Side-chain replacements in a minibinder against a DUF4440 protein

The target is a DUF4440 domain-containing protein from Xanthomonadales: MTAAECAVWQRELGFSDSVANHDAKAFAAYLHPGAVFIDDGGVARGAPAVIAKWAPLVRGDGVRLRWHPERVVIGGDPDTALSMGPYWFDDPKQTAEPRFRVGRFISTWKRDRHGVWHVLFDGGGGSQPQPATTEQMLALQAKLPKTCAP

The starting binder is: PALSPKRLRELTPVFRESTEREFRSIKELHLRGYRENLRLSGMPPEEARKKYEEFKETFEEIERELF

Co-folded model of the target and the binder:
């Protein structure tokens, strides 16, 4: 993984961690001001709209959402990048298997003039998440890159 | 020394092209990732093509609103 790919990989992981840690300030700091998030419910346009739409997830109301970068690709313009991988969520109050749902995410990132990557477009997993047992979810996680070092 | 106003205007198309290049790169990356995710999900090819074209049109509508 190149240094640029590793930087995006680490930003994507930190972005996921901001939700897991219920850190609304950190979550907002990962967003490009003009960020656009697209899902089945519509389009959130601009960072304030994204923050508002994601606030229940970031607070941890109900479901617990996590995701992890699997692949990063630097664009033809080196200040642009794709990040993609699995996401999963569960209701922590439910223990019956299958307790997880697993899907795939895409985010695209832009590097600013200070070398910092922010998410610019997010969305387009394209398919509905599928039920998964705890064992299946752990097997998925075991296949993911643990670090971005060669 | 200092750039004249005329010389600055001569550089404007270069800056605009760089911005457009960045946007085209993001668009190409995102649409490529979307198609790959549909494939990885095991979606039937005909359904995947339809969903890809729908998403691409949505992306292009957003693009027109931004630029």
């Amino acid at each position: 993984m190149t240094a640029a790919e590793c930087a995006v990989w680490q930003r994507e992981l930190g972005f996921s961690d901001s939700v897991a840690n219920h850190d609304a300030k950190a979550f907002a700091a990962y967003l490009h001001p003009g960020a656009v998030f697209i899902d089945d419910g519509g389009v959130a346009r601009g960072a304030p709209a994204v923050i508002a739409k994601w606030a229940p997830l970031v607070r941890g109301d109900g479901v617990r959402l996590r995701w992890h970068p699997e692949r990063v690709v630097i664009g033809g313009d080196p200040d642009t990048a794709l990040s993609m991988g699995p996401y999963w969520f569960d209701d922590p109050k439910q223990t019956a298997e299958p307790r997880f749902r697993v899907g795939r995410f895409i985010s695209t990132w832009k590097r600013d003039r200070h070398g910092v990557w922010h998410v610019l477009f997010d969305g387009g997993g394209g398919s509905q998440p599928q039920p998964a047992t705890t064992e299946q979810m752990l097997a998925l996680q075991a296949k993911l890159p643990k670090t971005c070092a060669p | 020394p200092a750039l004249s106003p005329k010389r600055l205007r001569e550089l404007t198309p270069v800056f605009r092209e760089s911005t457009e290049r960045e946007f085209r790169s993001i668009k190409e990356l995102h649409l490529r990732g979307y198609r790959e995710n549909l494939r990885l999900s095991g979606m039937p090819p005909e359904e995947a093509r339809k969903k890809y074209e729908e998403f691409k049109e949505t992306f292009e509508e957003i693009e027109r609103e931004l630029f």

All structures and effects on binding described here are computed predictions, not laboratory measurements.

1. The starting binder is the template for H30R and E36A. Its His30 lies against target Ile106, Phe121 and Asp122 and hydrogen-bonds to Thr108 and the Gly123 backbone; its Glu36 touches target Met84. The predicted effect on binding: probable impairment. The binder shifts, and although Ala36 still meets Met84, Arg30 retains only Ile106. The lost ring contacts and hydrogen bonds may explain the decline, and the template stands.

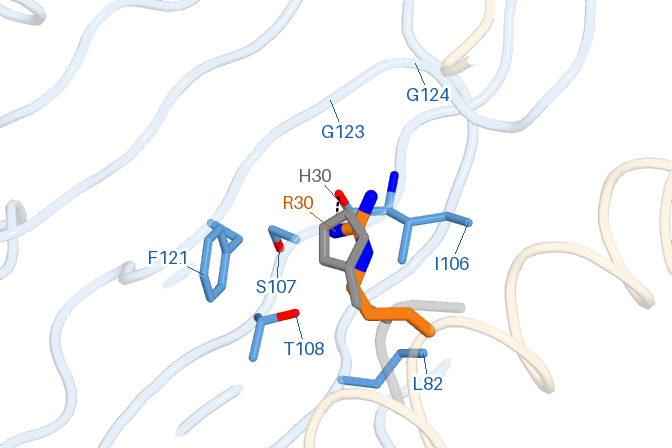
H30R near target Ile106, Thr108 and Phe121, with the old side chain gray, the new one orange and target residues blue. Dashes in these pictures mark polar contacts in a single prediction; only those that persist from model to model count as bonds in the text.

2. The next mutant combines E22R and F55D. Binder Glu22 forms a salt bridge with target Lys110 but sits near the like-charged Asp77 and Asp79; binder Phe55 covers target Ile38 and Gly124. Put simply, the pair is predicted to make the binder stick much less tightly. No reliable complex emerges, and both are dropped. Burying a carboxylate against isoleucine could be costly, as could facing lysine with arginine.

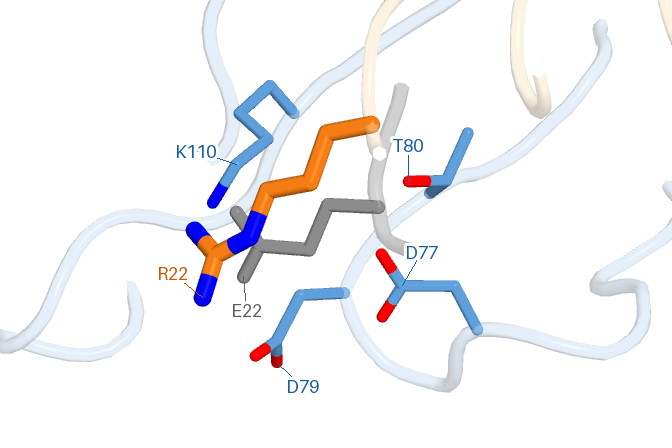
E22R beside target Asp77, Asp79 and Lys110.

3. H30W alters the histidine between target Thr108 and Phe121, while E65L removes a salt bridge to target Arg45. Swapping them in is expected to leave a far stronger binder, which becomes the template. Trp30 keeps the Thr108 hydrogen bond and Phe121 contact; Leu65 has no lasting partner. The binder shifts, bringing its Pro1 onto target residues 126–128 and withdrawing its Glu22 from the aspartates. An indole, offering both a broad face and a hydrogen-bond donor, plausibly suits this site, though either replacement could drive the gain.

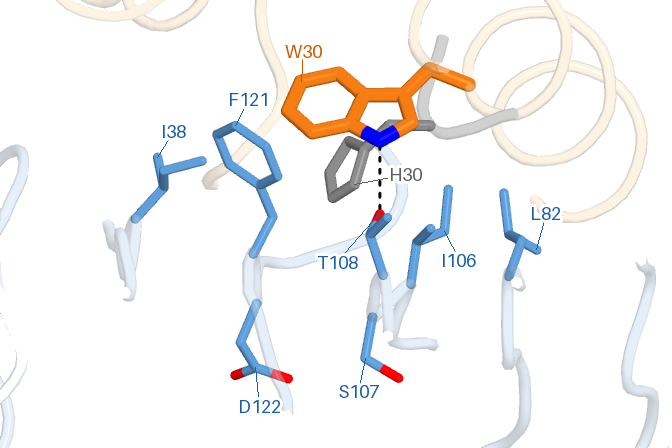
H30W among target Ile106, Thr108 and Phe121.

4. L3Y and P13A change two lightly engaged residues: binder Leu3 grazes target Ile38, Ile106 and Gly124, and binder Pro13 grazes target Arg45. The computed verdict: probable severe impairment, so neither is kept. Ala13 still brushes Arg45, but Tyr3 finds no regular partner and binder Pro1 leaves residues 126–128. The binder's N-terminal segment may be easily dislodged.

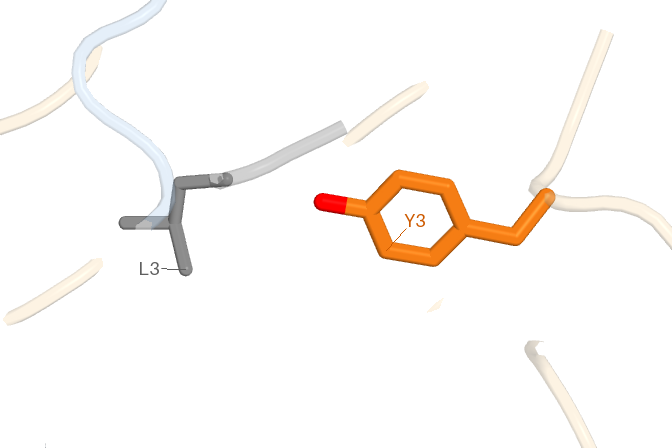
L3Y, with the old binder overlaid on the new pose and no target residue near enough to draw.

5. P1L replaces the proline resting on target Gly126, Ser127 and Gln128, and E28D shortens a side chain skimming target Gly75 and Gly76. In the model, this mutant sticks about as tightly as before, and the template is retained. Leu1 meets target Tyr87 and Phe89 and makes backbone hydrogen bonds with Asp40 and Gly124, while Asp28 disengages. Binder Ala2 loses target Ile38 and Asp39, so gains and losses may cancel.

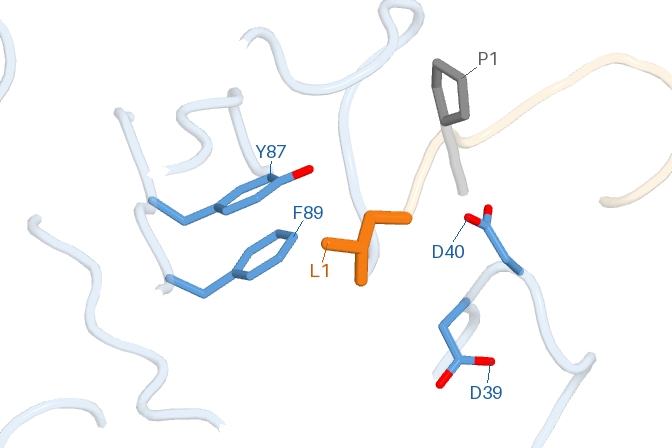
P1L near target Asp40, Tyr87 and Phe89, with the old binder overlaid on the new pose.

6. V14E and L38I follow. Binder Val14 nestles against target Val36, Arg45 and Phe121, and binder Leu38 against target Gly126. The substitutions should, by prediction, leave a much weaker binder, and are discarded. The model cannot place this mutant with confidence. Despite the nearby arginine, glutamate probably pays heavily for shedding water beside two hydrophobic side chains.

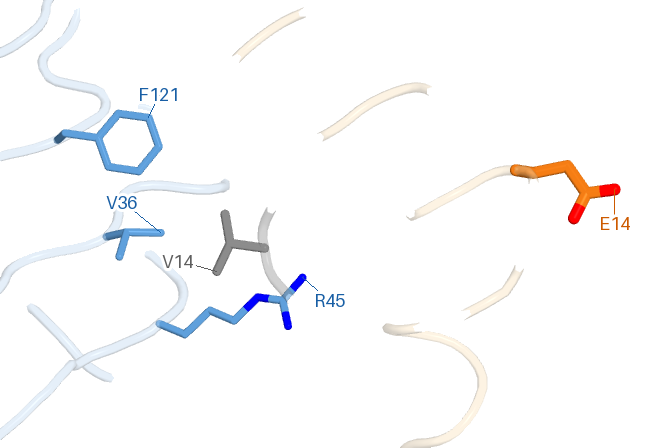
V14E near target Val36, Arg45 and Phe121, with the mutant overlaid on the earlier pose.

7. N37H and L40Y both affect contacts with target Arg104. Binder Asn37 hydrogen-bonds to it and to the Phe105 backbone, also touching Met84, Ile106 and Gly125; binder Leu40 leans on the arginine. The forecast for binding: probable heavy impairment. His37 turns to target residues 125–127, bonding to the Gly126 backbone, and Tyr40 makes no stable contact. Both abandon Arg104, a likely cause, and neither is adopted.

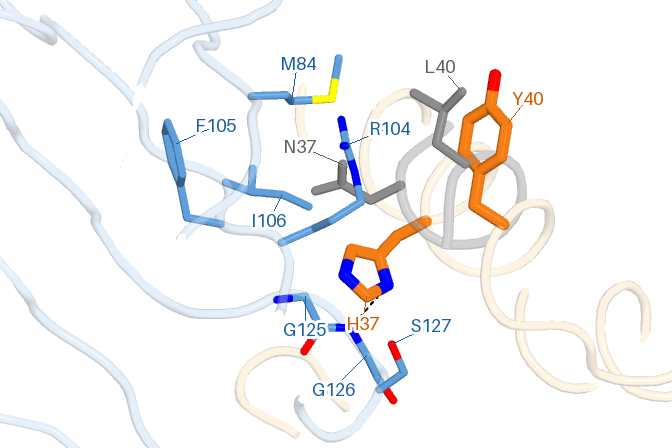
N37H and L40Y around target Arg104, Phe105 and Gly126.

8. This mutant carries L3V, W30E and L40Y. In the template, Leu3 is a marginal contact near target Ile38, Trp30 engages target Thr108 and Phe121, and Leu40 meets target Arg104. In short, the modelled binder holds far less tightly, and the template stays. It docks differently, with Glu30 bonding to the backbone of target glycines 124–126 and both Val3 and Tyr40 disengaged. These hydrogen bonds apparently cannot offset what is lost.

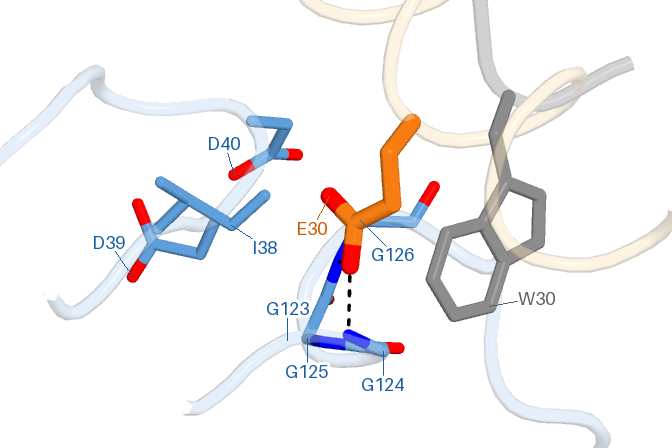
W30E near target Ile38 and Gly124–Gly126, with the old binder overlaid on the new pose.

9. A2Y, V14Q and W30Y arrive together. Binder Ala2 touches target Ile38, Asp39 and Gly123; Val14 and Trp30 share target Phe121. Introducing all three is predicted to leave a far weaker binder, and none is retained. No dependable arrangement is found. Polar glutamine may suit the Val14 site poorly, but this result cannot show whether tyrosine alone would serve at position 30.

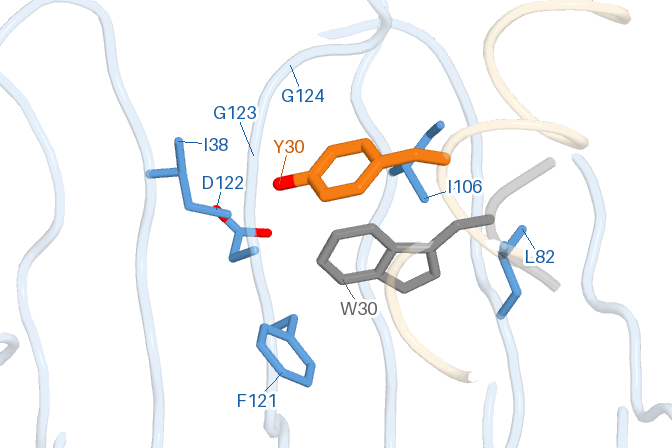
W30Y near target Leu82, Ile106 and Phe121, with the mutant overlaid on the earlier pose.

10. E10Y replaces a glutamate that just reaches target Val43, and W30K the tryptophan at target Thr108 and Phe121. The predicted consequence: probable major impairment, leaving the template unchanged. The binder has no well-defined placement. A flexible, charged lysine seems a poor substitute for an indole on this largely nonpolar surface, although Tyr10 may contribute.

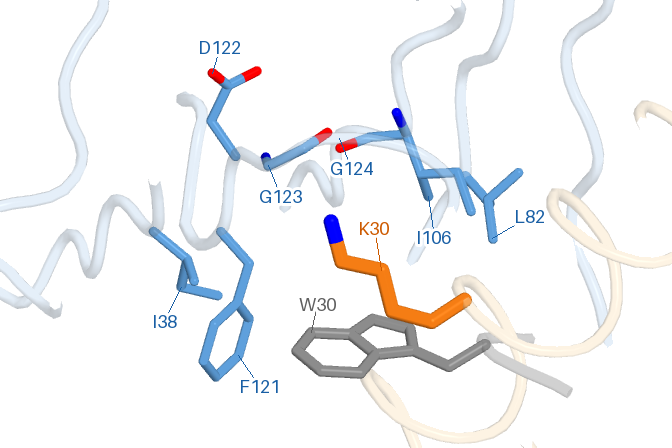
W30K near target Leu82, Ile106 and Phe121, with the mutant overlaid on the earlier pose.

11. S4N and S18M replace two binder loop serines, neither in regular contact with the target. Put simply, the binder is now expected to stick more tightly, and this mutant becomes the template. Asn4 stays free, while Met18 reaches target Phe121. Backbone-directed hydrogen bonds also appear from binder Leu3 to target Gly124 and binder Glu28 to target Gly76. Methionine pairs well with aromatic rings, making it the likelier, though unproven, contributor.

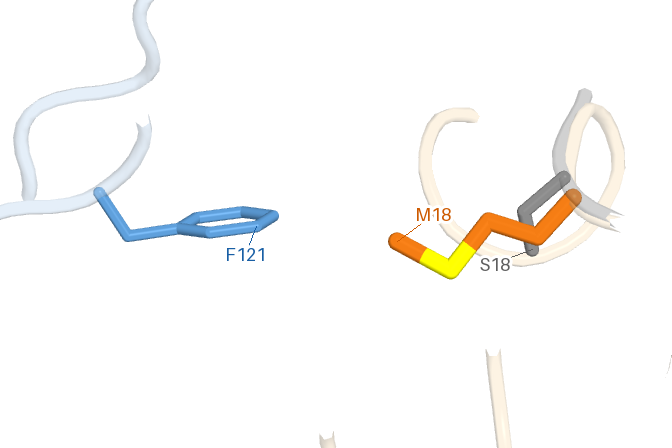
S18M beside target Phe121.

12. Next come R7H, I26Y and N37Y. Binder Arg7 lies along target Ile38 and bonds to the Asp39 and Asp40 backbone; Ile26 skims target Thr80, Thr108 and Phe121; Asn37 bonds to target Arg104 and Phe105. Exchanging them yields a much weaker predicted binder, which is set aside. Tyr26 bonds to Thr108 and Tyr37 to the backbone of Arg104, Gly125 and Gly126, but His7 keeps only Ile38, and binder Val14 loses target Val36 and Arg45. The new bonds may come at the expense of the first helix's fit.

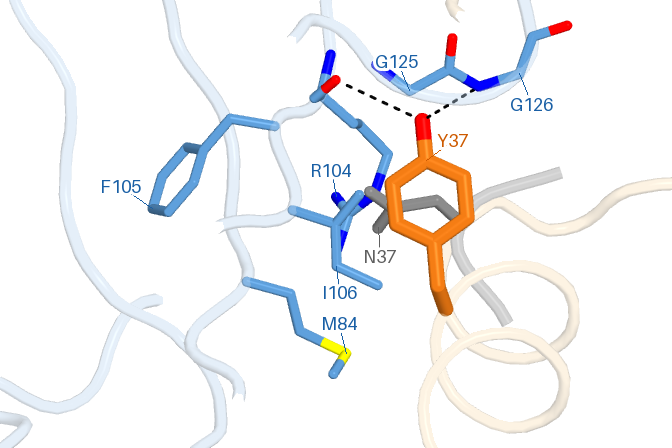
N37Y among target Arg104, Ile106, Gly125 and Gly126.

13. L3V changes the residue whose backbone pairs with target Gly124, and G33Q adds a side chain where glycine lightly meets target Leu82, Met84 and Ile106. The modelled effect on binding: probable steep impairment, so both are dropped. Val3 moves onto target Ile38, and Gln33 touches Met84 and Ile106 and bonds to target Arg71. Binder Glu17 loses its salt bridge with target Arg45, suggesting that the local changes disturb distant contacts.

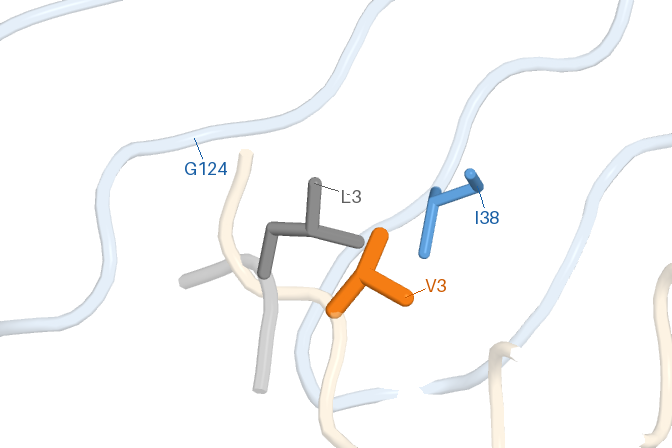
L3V near target Ile38 and Gly124.

14. T19S and R21Y alter residues without persistent target contacts, and R32L an arginine that grazes target Val73 and Gly75. Simply stated, the trio tightens predicted binding and is carried into the template. Ser19 remains uninvolved, Tyr21 lies against target Asp77, and Leu32 settles on Val73. Binder Arg39 also moves away from the like-charged target Arg71. Leucine is a natural partner for valine, but the credit cannot be apportioned.

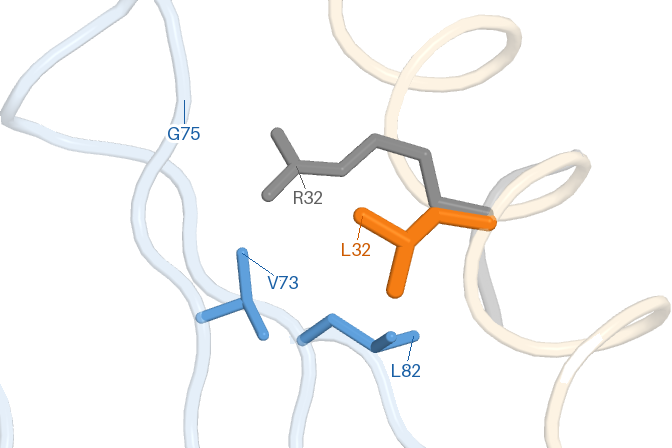
R32L near target Val73, Gly75 and Leu82.

15. V14I enlarges the valine at target Val36, Arg45 and Phe121; L29Y replaces the leucine covering target Val73, Thr80, Ala81 and Leu82. Swapping in both is expected to leave a weaker binder, and the template holds. Ile14 keeps the same partners. Tyr29 bonds to the backbone of target Gly75, Asp77 and Thr80 but gives up Val73, while binder Glu28 loses its Gly76 bond. Either site may be sensitive to added bulk.

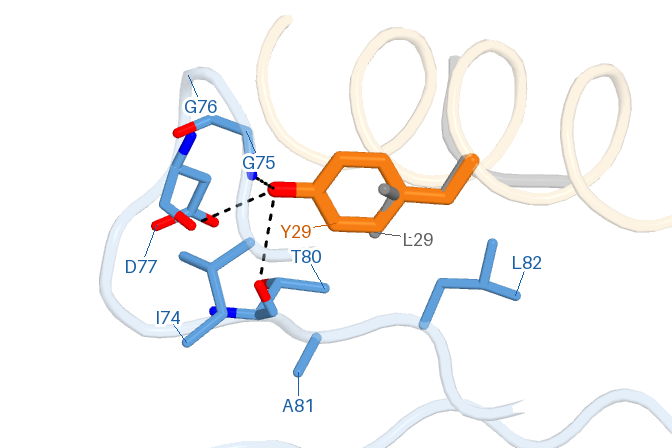
L29Y near target Gly75, Asp77, Thr80 and Leu82.

16. Y34E removes a ring lying over target Gly125 and Gly126, and L40I changes the branching of a side chain at target Arg104. The prediction for binding: probable large impairment, and neither is kept. Ile40 preserves its contact, whereas Glu34 offers just a hydrogen bond to the Gly126 backbone. Glycines expose flat backbone, which an aromatic ring probably covers better than a carboxylate.

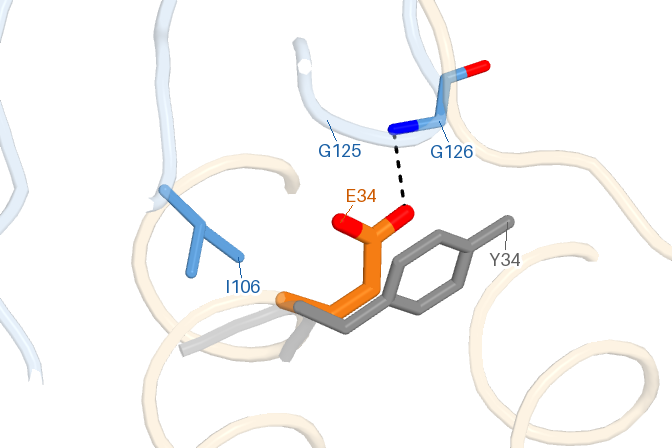
Y34E near target Ile106, Gly125 and Gly126.

17. G33M fills the space beside target Leu82, Met84 and Ile106, while E36Y replaces the glutamate on Met84. Put plainly, the computed grip is much looser, and the mutant is discarded. Met33 touches those three residues plus target Val73 and Ser83, and Tyr36 bonds to target Arg71. Yet binder Ile26 loses target Phe121 and binder Leu32 loses Val73, so the extra bulk may wedge the helix out of position.

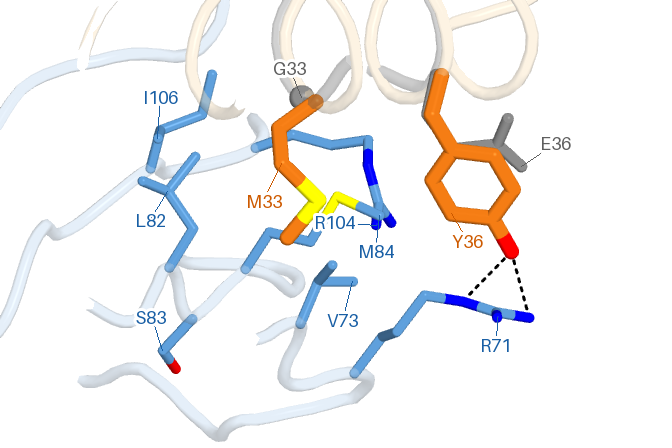
G33M and E36Y near target Arg71, Leu82, Met84 and Ile106.

18. R7V replaces the arginine bonded to the backbone of target Asp39 and Asp40, and V14M the valine at target Val36, Arg45 and Phe121. These replacements leave a weaker binder in the prediction, so the template remains. Val7 touches only target Ile38, and Met14 only Val36. Hydrophobicity alone seems insufficient: valine cannot reproduce arginine's hydrogen bonds, and methionine may have the wrong shape.

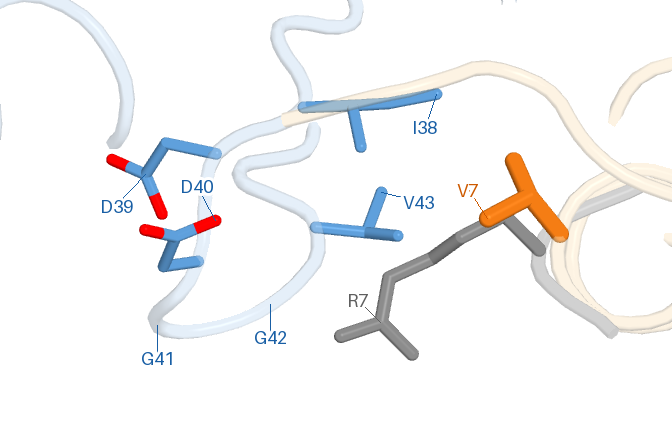
R7V beside target Ile38, Asp39 and Asp40.

19. P1F, E17D and G33W change, respectively, the proline on target residues 126–128, the glutamate paired with target Arg45 and the glycine by target Leu82, Met84 and Ile106. The expected effect on binding: probable severe impairment, and none is adopted. Asp17 keeps the salt bridge, Phe1 retains only Gly126, and Trp33 spreads over target Leu82, Ile106, Gly124 and Gly125. Binder Leu29 and Leu32 both lose target Val73, again suggesting crowding at position 33.

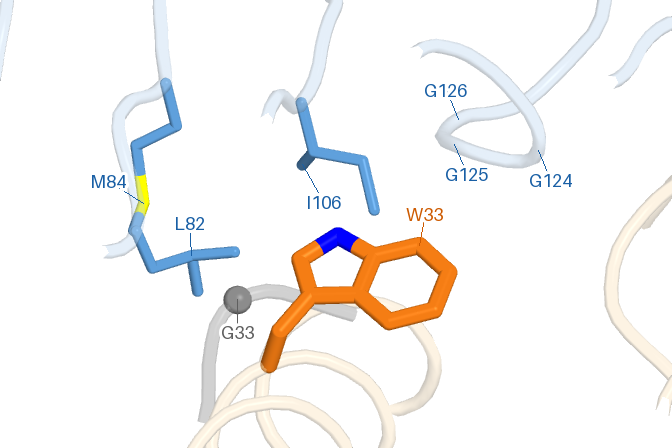
G33W among target Leu82, Ile106, Gly124 and Gly125.

The best design is mutant 14, carrying S4N, S18M, T19S, R21Y, H30W, R32L and E65L. It is confidently modelled and predicted to bind far better than the start.

Its sequence is: PALNPKRLRELTPVFREMSEYEFRSIKELWLLGYRENLRLSGMPPEEARKKYEEFKETFEEIERLLF

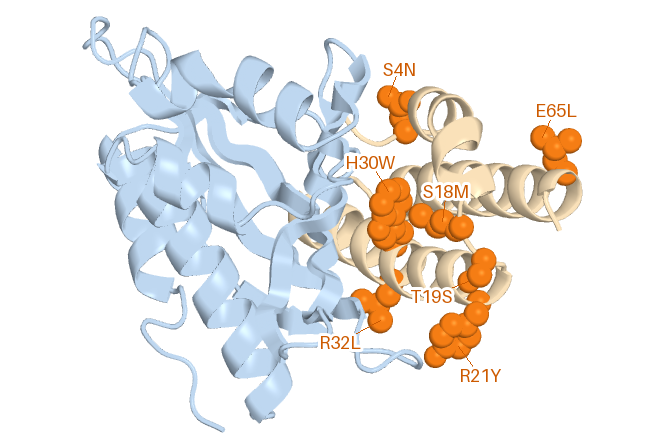
The final complex, with the target pale blue, the binder pale orange and side chains that differ from the start shown as orange spheres.

The predictions favor nonpolar coverage of the target's strands, secured by a few polar contacts. Around target Phe121, they favor binder Trp30, which also bonds to Thr108, together with Met18, Ile26 and a compact Val14. Binder leucines at 29 and 32 suit target Val73, with Tyr21 beside target Asp77 and Tyr34 over target Gly125 and Gly126. The preferred polar anchors are binder Arg7 at the Asp39–Asp40 backbone, Glu17 at target Arg45, and Asn37 at target Arg104 and Phe105, supported by Leu40.

The models disfavor charged side chains at binder positions 14, 30 and 34, rings at 37, and each enlargement of Gly33 tried. Because every mutant combines replacements, these preferences are inferences. Across them, new contacts tend to accompany better predicted binding when they fill unused surface without displacing the established anchors.